Side-chain substitutions in a nanobody against an SCP domain-containing protein

The target is an SCP domain-containing protein from Strongyloides papillosus.

Target sequence: MRNYQVLKDGFVTEINQYRRLHNALPLEESQSLNKFATARAWVSCLNNPSGLKYSPKIGHLGLRHYIVHGNIIVKNMYEKFMLGYNWNAKRHVGRYDKYAQLIWKDTKKVGVGVCLKYGDIHVVIAFYPRGCIGDFSANVQPIGPKHIHMFGVFGRNSETNRTE

Starting nanobody, numbered sequentially along the chain: QVQLVESGGGLVQAGGSLRLSCAASGFTDDDDVIWWYRQAPGKEREWVAAIYSLFGATWYADSVKGRFTISRDNAKNTVYLQMNSLKPEDTAVYYCNVMDEDPNGRVYQYWGQGTQVTVSA

In silico complex, binder last:
């Protein structure tokens, strides 16, 4: 817990930096969504993630990773999204198109929960209202022209943690 | 202070049903996560089900999925565990638990005293 809140705060900060690049308003952290995400992460740690009932109103992204790489989880989601997203498609059915949730314009709130088990970190990021439904073109905008020169910088953890 | 009281346990034959209740005081709305756990003699406590009513979320362990249903009556501030198709391996003390999380990410758990469920062959 010592470093977990810093990690969770870092995820929210990073998501909001990506959202600014894509002309989406920053998400507001919600304590209720934090509780949901934590509960969901705990369920993941309890060895029964399959067949879970999900709320239809909450978007969520979950990932298990080695603890030593926990800080790059959101960066990896975003990079996979940007590499694979087809801006000209009429349907968005790609494996990583679910990561459009990160920059979904109509989403307003975010929460983060984690659970540690045997060298792994289970991360859940919850979003409200749920994205990745309805009109992708209205909700998923490309990087704004004024931000294109900054694209490579946001993929680095050190930029947000440079204060000593 | 959160206080939890479980009730509804008892002796039932295999294939039967029981409904457990968890009455809570000290929390006021559907913004809490309520868990059911069980512990058989000589075994570690295991998770059974959870509910977070605010978001309409319910979760079940594989061992009880399809047989148990968790629900909440907000007017009575009570969470229920409907247990159907009971098996002898469901015999355990059942505990309810409230999980809360503060803005600094600290997680607190509050436990009831438990209620015994015994399923005979």
């Amino acid at each position: 817990m010592r470093n977990y809140q810093v990690l969770k705060d870092g995820f929210v900060t990073e998501i909001n930096q990506y959202r600014r690049l894509h002309n989406a308003l920053p998400l507001e952290e919600s304590q209720s969504l934090n509780k949901f995400a934590t509960a969901r992460a705990w369920v993941s740690c309890l060895n029964n993630p399959s067949g879970l009932k999900y709320s239809p109103k909450i978007g969520h992204l979950g990932l298990r990773h080695y603890i030593v790489h926990g800080n790059i989880i959101v960066k990896n989601m975003y990079e996979k999204f940007m590499l694979g997203y087809n801006w000209n498609a009429k349907r968005h059915v790609g494996r990583y198109d679910k990561y459009a949730q990160l920059i979904w314009k109509d989403t307003k709130k975010v929460g983060v929960g984690v659970c540690l088990k045997y060298g792994d970190i289970h991360v859940v990021i919850a979003f409200y209202p749920r994205g990745c439904i309805g009109d992708f073109s209205a909700n998923v905008q490309p990087i704004g022209p004024k931000h294109i020169h900054m694209f490579g910088v946001f993929g680095r953890n050190s930029e947000t943690n440079r204060t000593e | 202070q959160v206080q939890l009281v479980e009730s509804g346990g008892g002796l039932v034959q295999a294939g039967g049903s029981l409904r457990l209740s968890c009455a809570a005081s000290g929390f006021t709305d559907d913004d809490d996560v309520i868990w059911w756990y069980r512990q058989a003699p000589g075994k570690e406590r295991e998770w059974v089900a959870a509910i977070y009513s605010l978001f309409g979320a319910t979760w079940y362990a594989d061992s009880v999925k399809g047989r148990f249903t968790i629900s909440r009556d907000n007017a009575k501030n009570t969470v229920y565990l409907q247990m159907n198709s009971l098996k002898p391996e469901d015999t355990a003390v059942y505990y309810c638990n409230v999980m809360d999380e503060d803005p600094n990410g600290r997680v607190y758990q509050y436990w009831g005293q438990g209620t015994q469920v015994t399923v005979s062959a």

All structures and changes in binding described here are computed, not measured.

The first variant carries Trp35Val, with the starting design as the reference. Binder Trp35, in CDR1, rests against target Ala39, Trp42 and Val43. The predicted effect on binding is strongly negative. The variant cannot be placed on the target with confidence, so its contacts are unknown. Valine is probably too small to cover this hydrophobic stretch of helix.

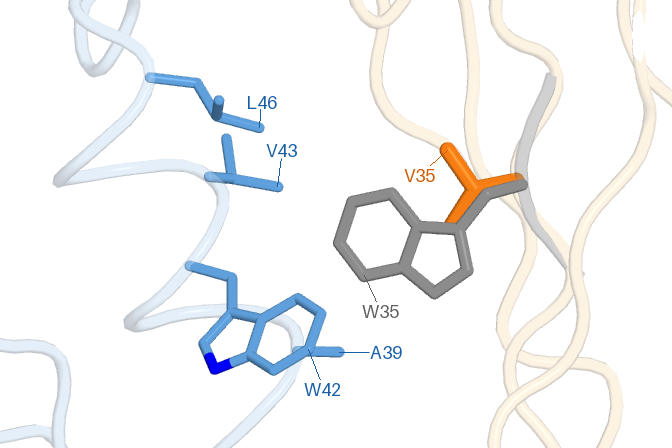
Trp35Val laid onto the reference pose, with the old side chain gray, the new one orange, and target Ala39, Trp42, Val43 and Leu46 blue. Each close-up shows one of several predicted models, with close polar atoms joined by dashes; the text follows the consensus of the predictions, so the two can differ.

Phe55Leu changes a CDR2 residue that lies against target Ser32, Leu33, Phe36 and Ile58 and makes a backbone hydrogen bond to target Ser55. Modelled against the target, this variant shows a large loss in affinity. Leucine keeps all of these except Ser32, while binder Trp47 and Ala61 gain contact with target Asn48. Such modest changes hardly explain the loss, though a flat ring may fit beside Phe36 better than a branched chain.

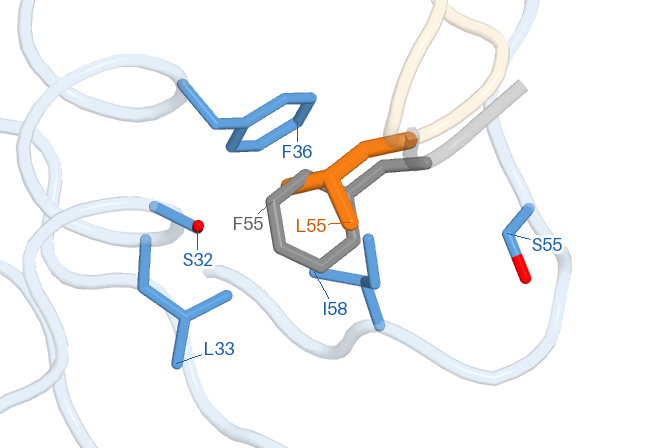
Phe55Leu with target Ser32, Leu33, Phe36, Ser55 and Ile58.

Met99Leu alters CDR3, where the methionine nestles against target Thr38, Ala39 and Trp42. Put simply, the substitution is predicted to make the binder stick far less tightly. No reliable pose emerges. Leucine is similarly hydrophobic, which suggests that the shape or flexibility of methionine matters.

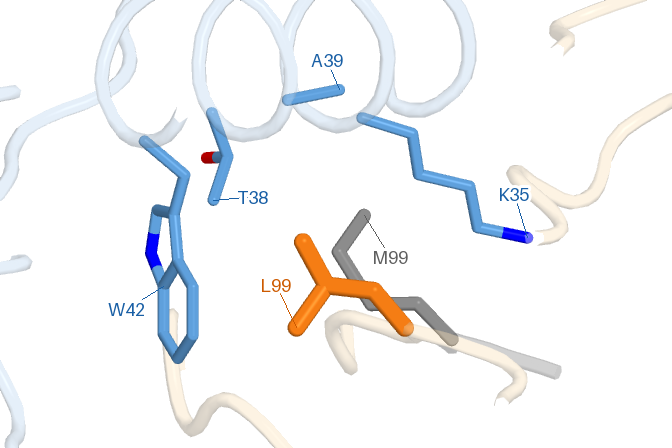
Met99Leu with target Lys35, Thr38, Ala39 and Trp42.

Asp102Glu lengthens a CDR3 residue that has a backbone hydrogen bond to target Gln31. Grafting it onto the reference leaves the predicted grip about the same, and it is not kept. Glutamate makes the same bond, as is reasonable for a contact that uses the main chain.

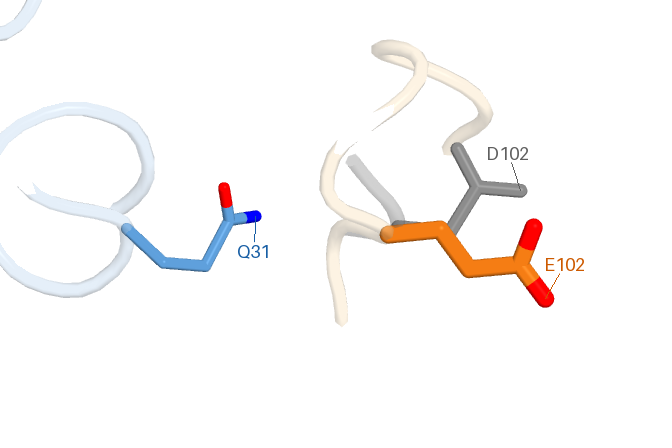
Asp102Glu with target Gln31.

Met99Ile returns to the binder methionine that touches target Thr38, Ala39 and Trp42. With this substitution, the computed affinity falls sharply. The model gives no trustworthy arrangement of the complex. Isoleucine branches next to the backbone and may be unable to follow the path of the unbranched methionine.

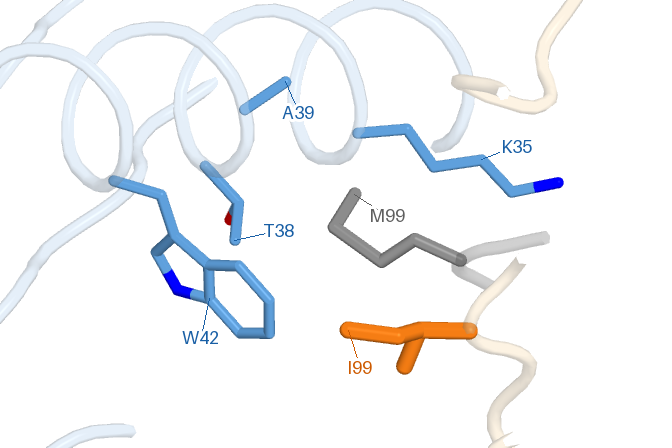
Met99Ile laid onto the reference pose, with target Lys35, Thr38, Ala39 and Trp42.

Met99Arg puts a long, positive side chain at the same site, facing target Thr38, Ala39 and Trp42. Swap it in and the nanobody ends up a weaker binder in the prediction. Arginine keeps only Trp42. Binder Glu101 and Asp102 also lose their backbone hydrogen bonds to target Gln31, and Glu101 its bond to Thr38. The flexible stem of arginine may partly imitate methionine while its bulky, charged tip disturbs the loop.

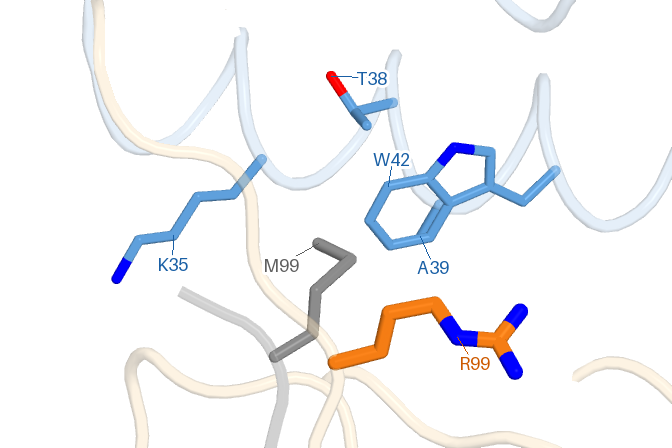
Met99Arg with target Lys35, Thr38, Ala39 and Trp42.

Gln109Thr shortens a CDR3 residue that leans on target Trp42. Its modelled effect on binding is negative. Threonine still touches Trp42, and binder Trp47 gains contact with target Asn48, so the contacts do not account for the result. The longer glutamine may simply cover the ring better.

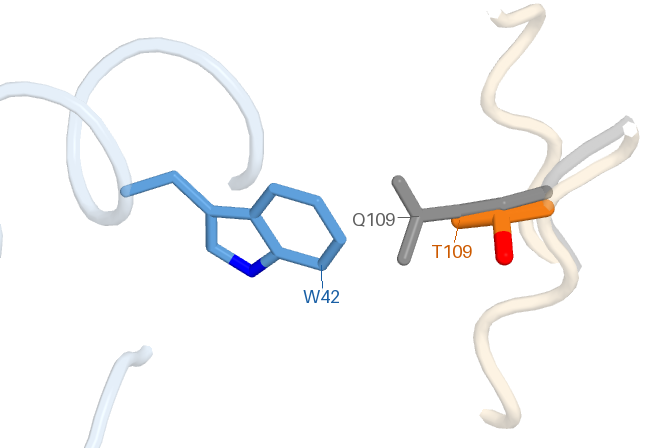
Gln109Thr with target Trp42.

Met99Glu introduces a negative charge where the binder methionine meets target Thr38, Ala39 and Trp42. Assessed against the target, the variant shows a large predicted loss in affinity. Its pose is too uncertain to read. A likely cause is the cost of stripping water from a carboxylate on a largely nonpolar surface.

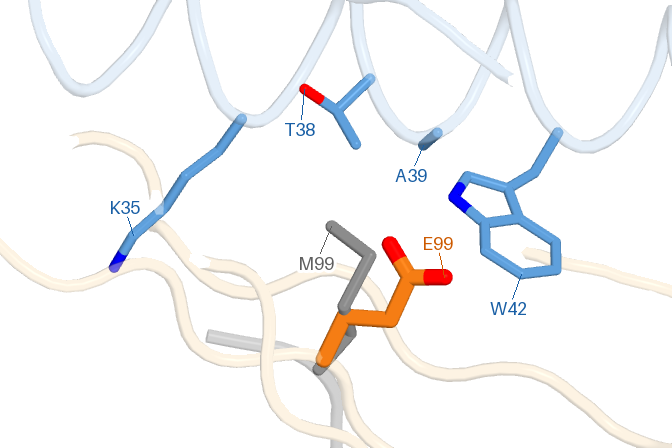
Met99Glu with target Lys35, Thr38, Ala39 and Trp42.

Glu101Gln removes a charge from CDR3. The glutamate forms a salt bridge with target Lys8, touches Asn34, and hydrogen bonds to Thr38 and, through its backbone, to Gln31. In short, the binder is predicted to stick more tightly, and this variant becomes the reference. Glutamine hydrogen bonds to Thr38 and rests against it, but the other contacts go, as does the bond from binder Asp102 to Gln31. The contacts alone do not explain the gain; a neutral amide may be cheaper to bury beside Thr38.

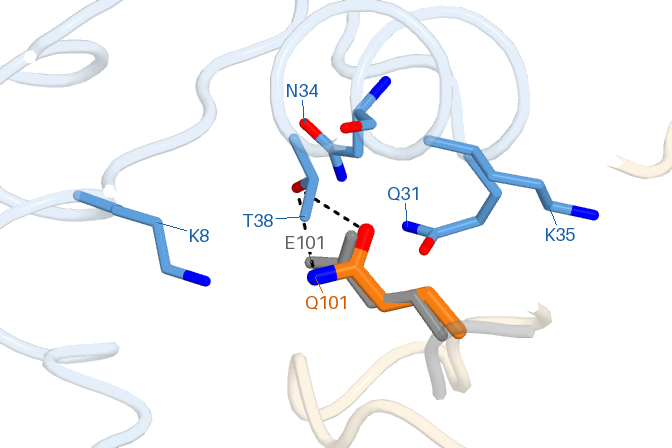
Glu101Gln with target Lys8, Gln31, Asn34, Lys35 and Thr38.

Asp102Glu is now made in the new reference, where the binder aspartate only grazes target Gln31. Adding it leaves the modelled grip essentially unchanged, so aspartate stays. The backbone hydrogen bond to Gln31 returns, which suggests that this bond contributes little.

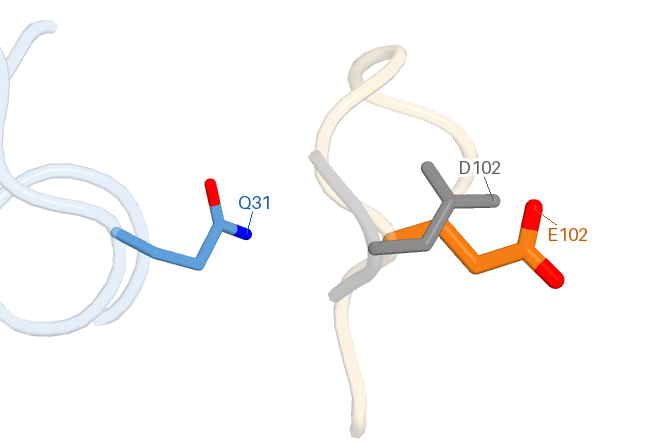
Asp102Glu beside target Gln31.

Trp59Gln replaces a CDR2 ring that spans target Phe36, Ala39, Arg40, Val43 and Leu52. With glutamine here, the predicted affinity falls steeply. No dependable complex is found. A smaller, polar side chain probably cannot replace the broad face that tryptophan lays across the helix.

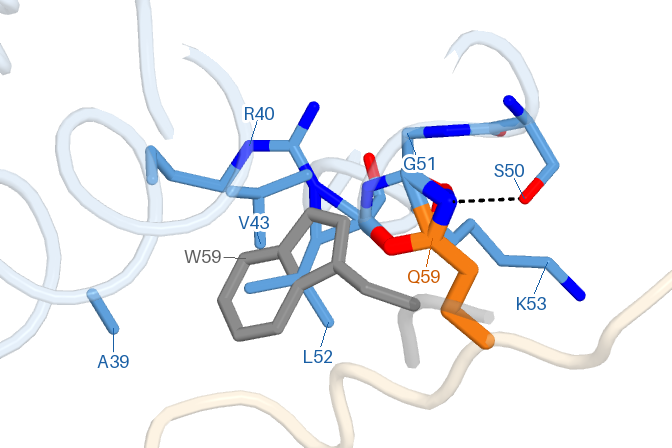
Trp59Gln with target Ala39, Arg40, Val43, Ser50, Gly51, Leu52 and Lys53.

Asn104Thr changes a CDR3 residue with a backbone hydrogen bond to target Asn3. Swap it in and the nanobody is expected to bind much like the reference, which is retained. Threonine merely brushes target Gln5, and main-chain bonds from binder Phe55 to target Ser55 and from binder Thr58 to target Lys53 disappear. These bonds seem dispensable.

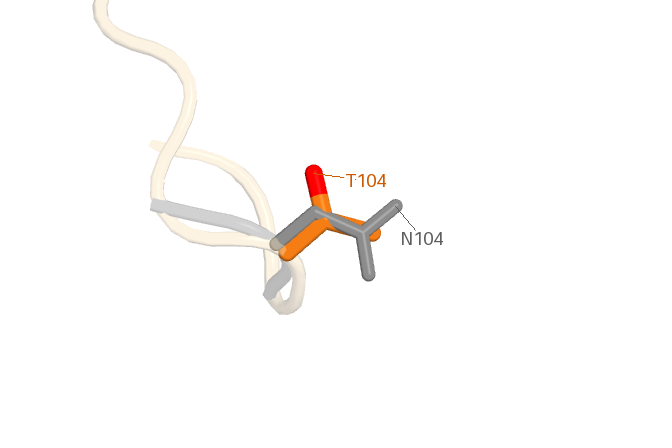
Asn104Thr, with no target residue near enough to be drawn.

Asp100Thr removes a CDR3 carboxylate that forms a salt bridge with target Lys35. The computed effect on binding is neutral, and the substitution is not carried forward. Threonine scarcely reaches the lysine. The bridge may be worth little because other acidic binder residues, such as Asp31, can also pair with Lys35.

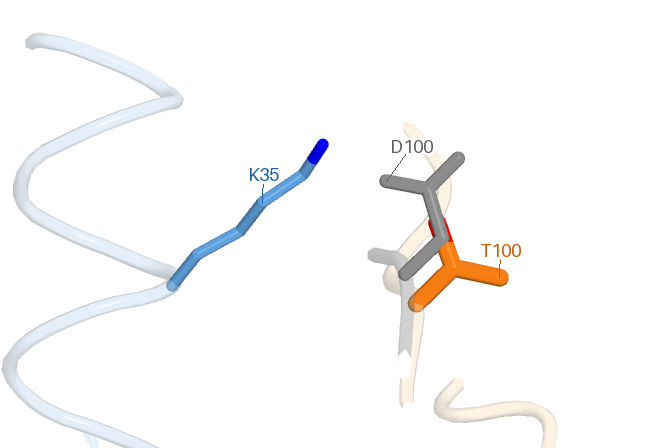
Asp100Thr with target Lys35.

Leu54Lys changes a CDR2 residue that makes only glancing contact with target Ser32. Modelled against the target, the variant gains affinity and becomes the reference, with Gln101 retained. Lysine lies against Ser32 and hydrogen bonds to it, while the main-chain bonds from binder Phe55 and Thr58 to target Ser55 and Lys53 are lost. A long side chain with a polar tip probably suits this serine better than leucine does.

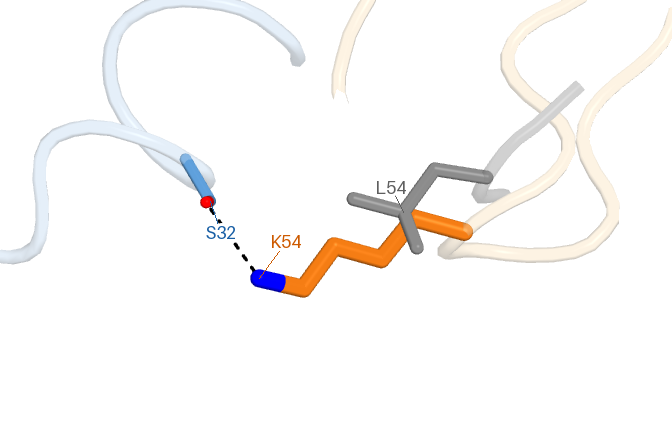
Leu54Lys with target Ser32.

Phe55Gln puts an amide in place of the CDR2 ring, which in this reference contacts target Ser32, Leu33 and Phe36. Put simply, the binder is predicted to hold on far less tightly. Glutamine touches target Ile58 instead. Binder Val33 and Tyr52 lose their packing against target Lys35, and Asp31 its backbone bond to it. New contacts from binder Asp31 to target Ser32, and from Gln101 and Asp102 to target Gln31, evidently do not compensate. Together with the leucine variant, this points to a need for an aromatic ring.

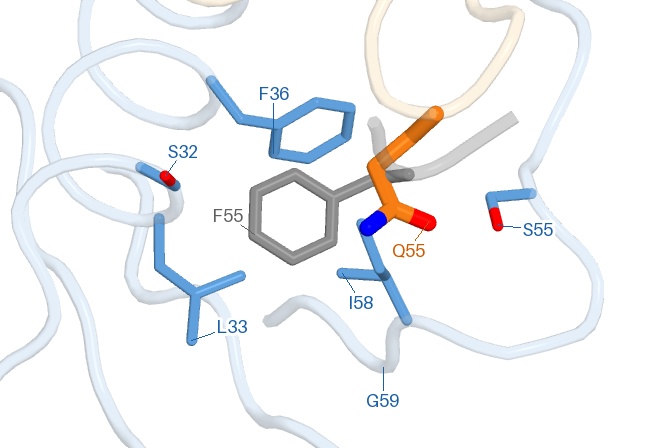
Phe55Gln with target Ser32, Leu33, Phe36, Ser55, Ile58 and Gly59.

Asn104Ser shrinks a CDR3 residue that now just skims target Gln5. With serine, the predicted affinity stays about where it was, and the reference is unchanged. Serine is just as marginal a contact for Gln5, and binder Asp31 loses its salt bridge with target Lys35. Position 104 appears too peripheral for these small polar side chains to differ much.

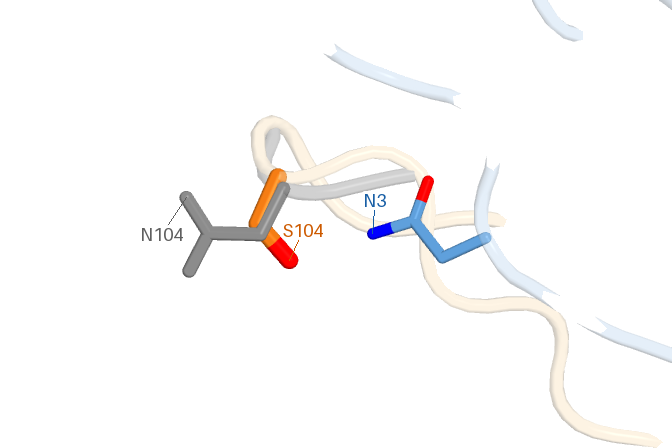
Asn104Ser with target Asn3.

The best design overall is Leu54Lys + Glu101Gln, which has a confidently modelled interface and is predicted to bind better than the start.

Final sequence: QVQLVESGGGLVQAGGSLRLSCAASGFTDDDDVIWWYRQAPGKEREWVAAIYSKFGATWYADSVKGRFTISRDNAKNTVYLQMNSLKPEDTAVYYCNVMDQDPNGRVYQYWGQGTQVTVSA

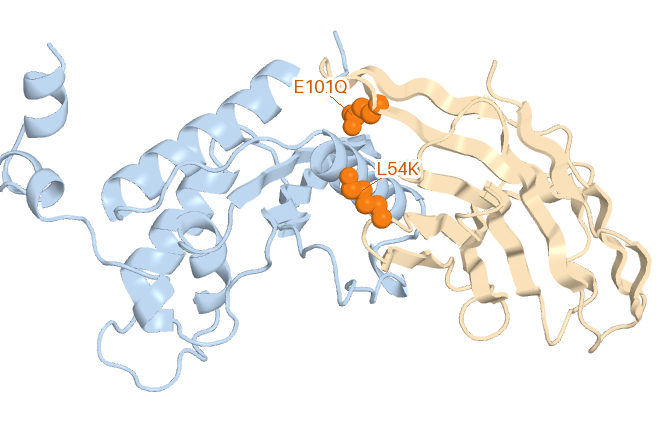
The whole final complex, with the target pale blue, the binder pale orange, and the side chains from Leu54Lys + Glu101Gln as orange spheres.

The predictions favor a binder that covers the target's helical face from Ser32 to Leu46 with large hydrophobic side chains. Binder Trp35 and Trp59 supply broad rings around target Ala39 and Val43, Phe55 supplies an aromatic ring beside target Leu33 and Phe36, and Met99 fits a flexible, unbranched, nonpolar chain against target Ala39 and Trp42. Glutamine is preferred to threonine at binder position 109, also on Trp42. Binder Val33, Trp47, Tyr52, Ala57 and Val107 add packing, though their individual worth is untested.

Around this core, the predictions favor polar side chains that both pack and hydrogen bond: lysine at binder position 54 for target Ser32, and neutral glutamine at 101 for target Thr38. Binder positions 100, 102 and 104 tolerate the substitutions tried, and an individual salt bridge or backbone hydrogen bond is a poor guide to predicted affinity. The changes to avoid are replacing the core aromatic rings with smaller side chains and putting a branched or charged residue at position 99.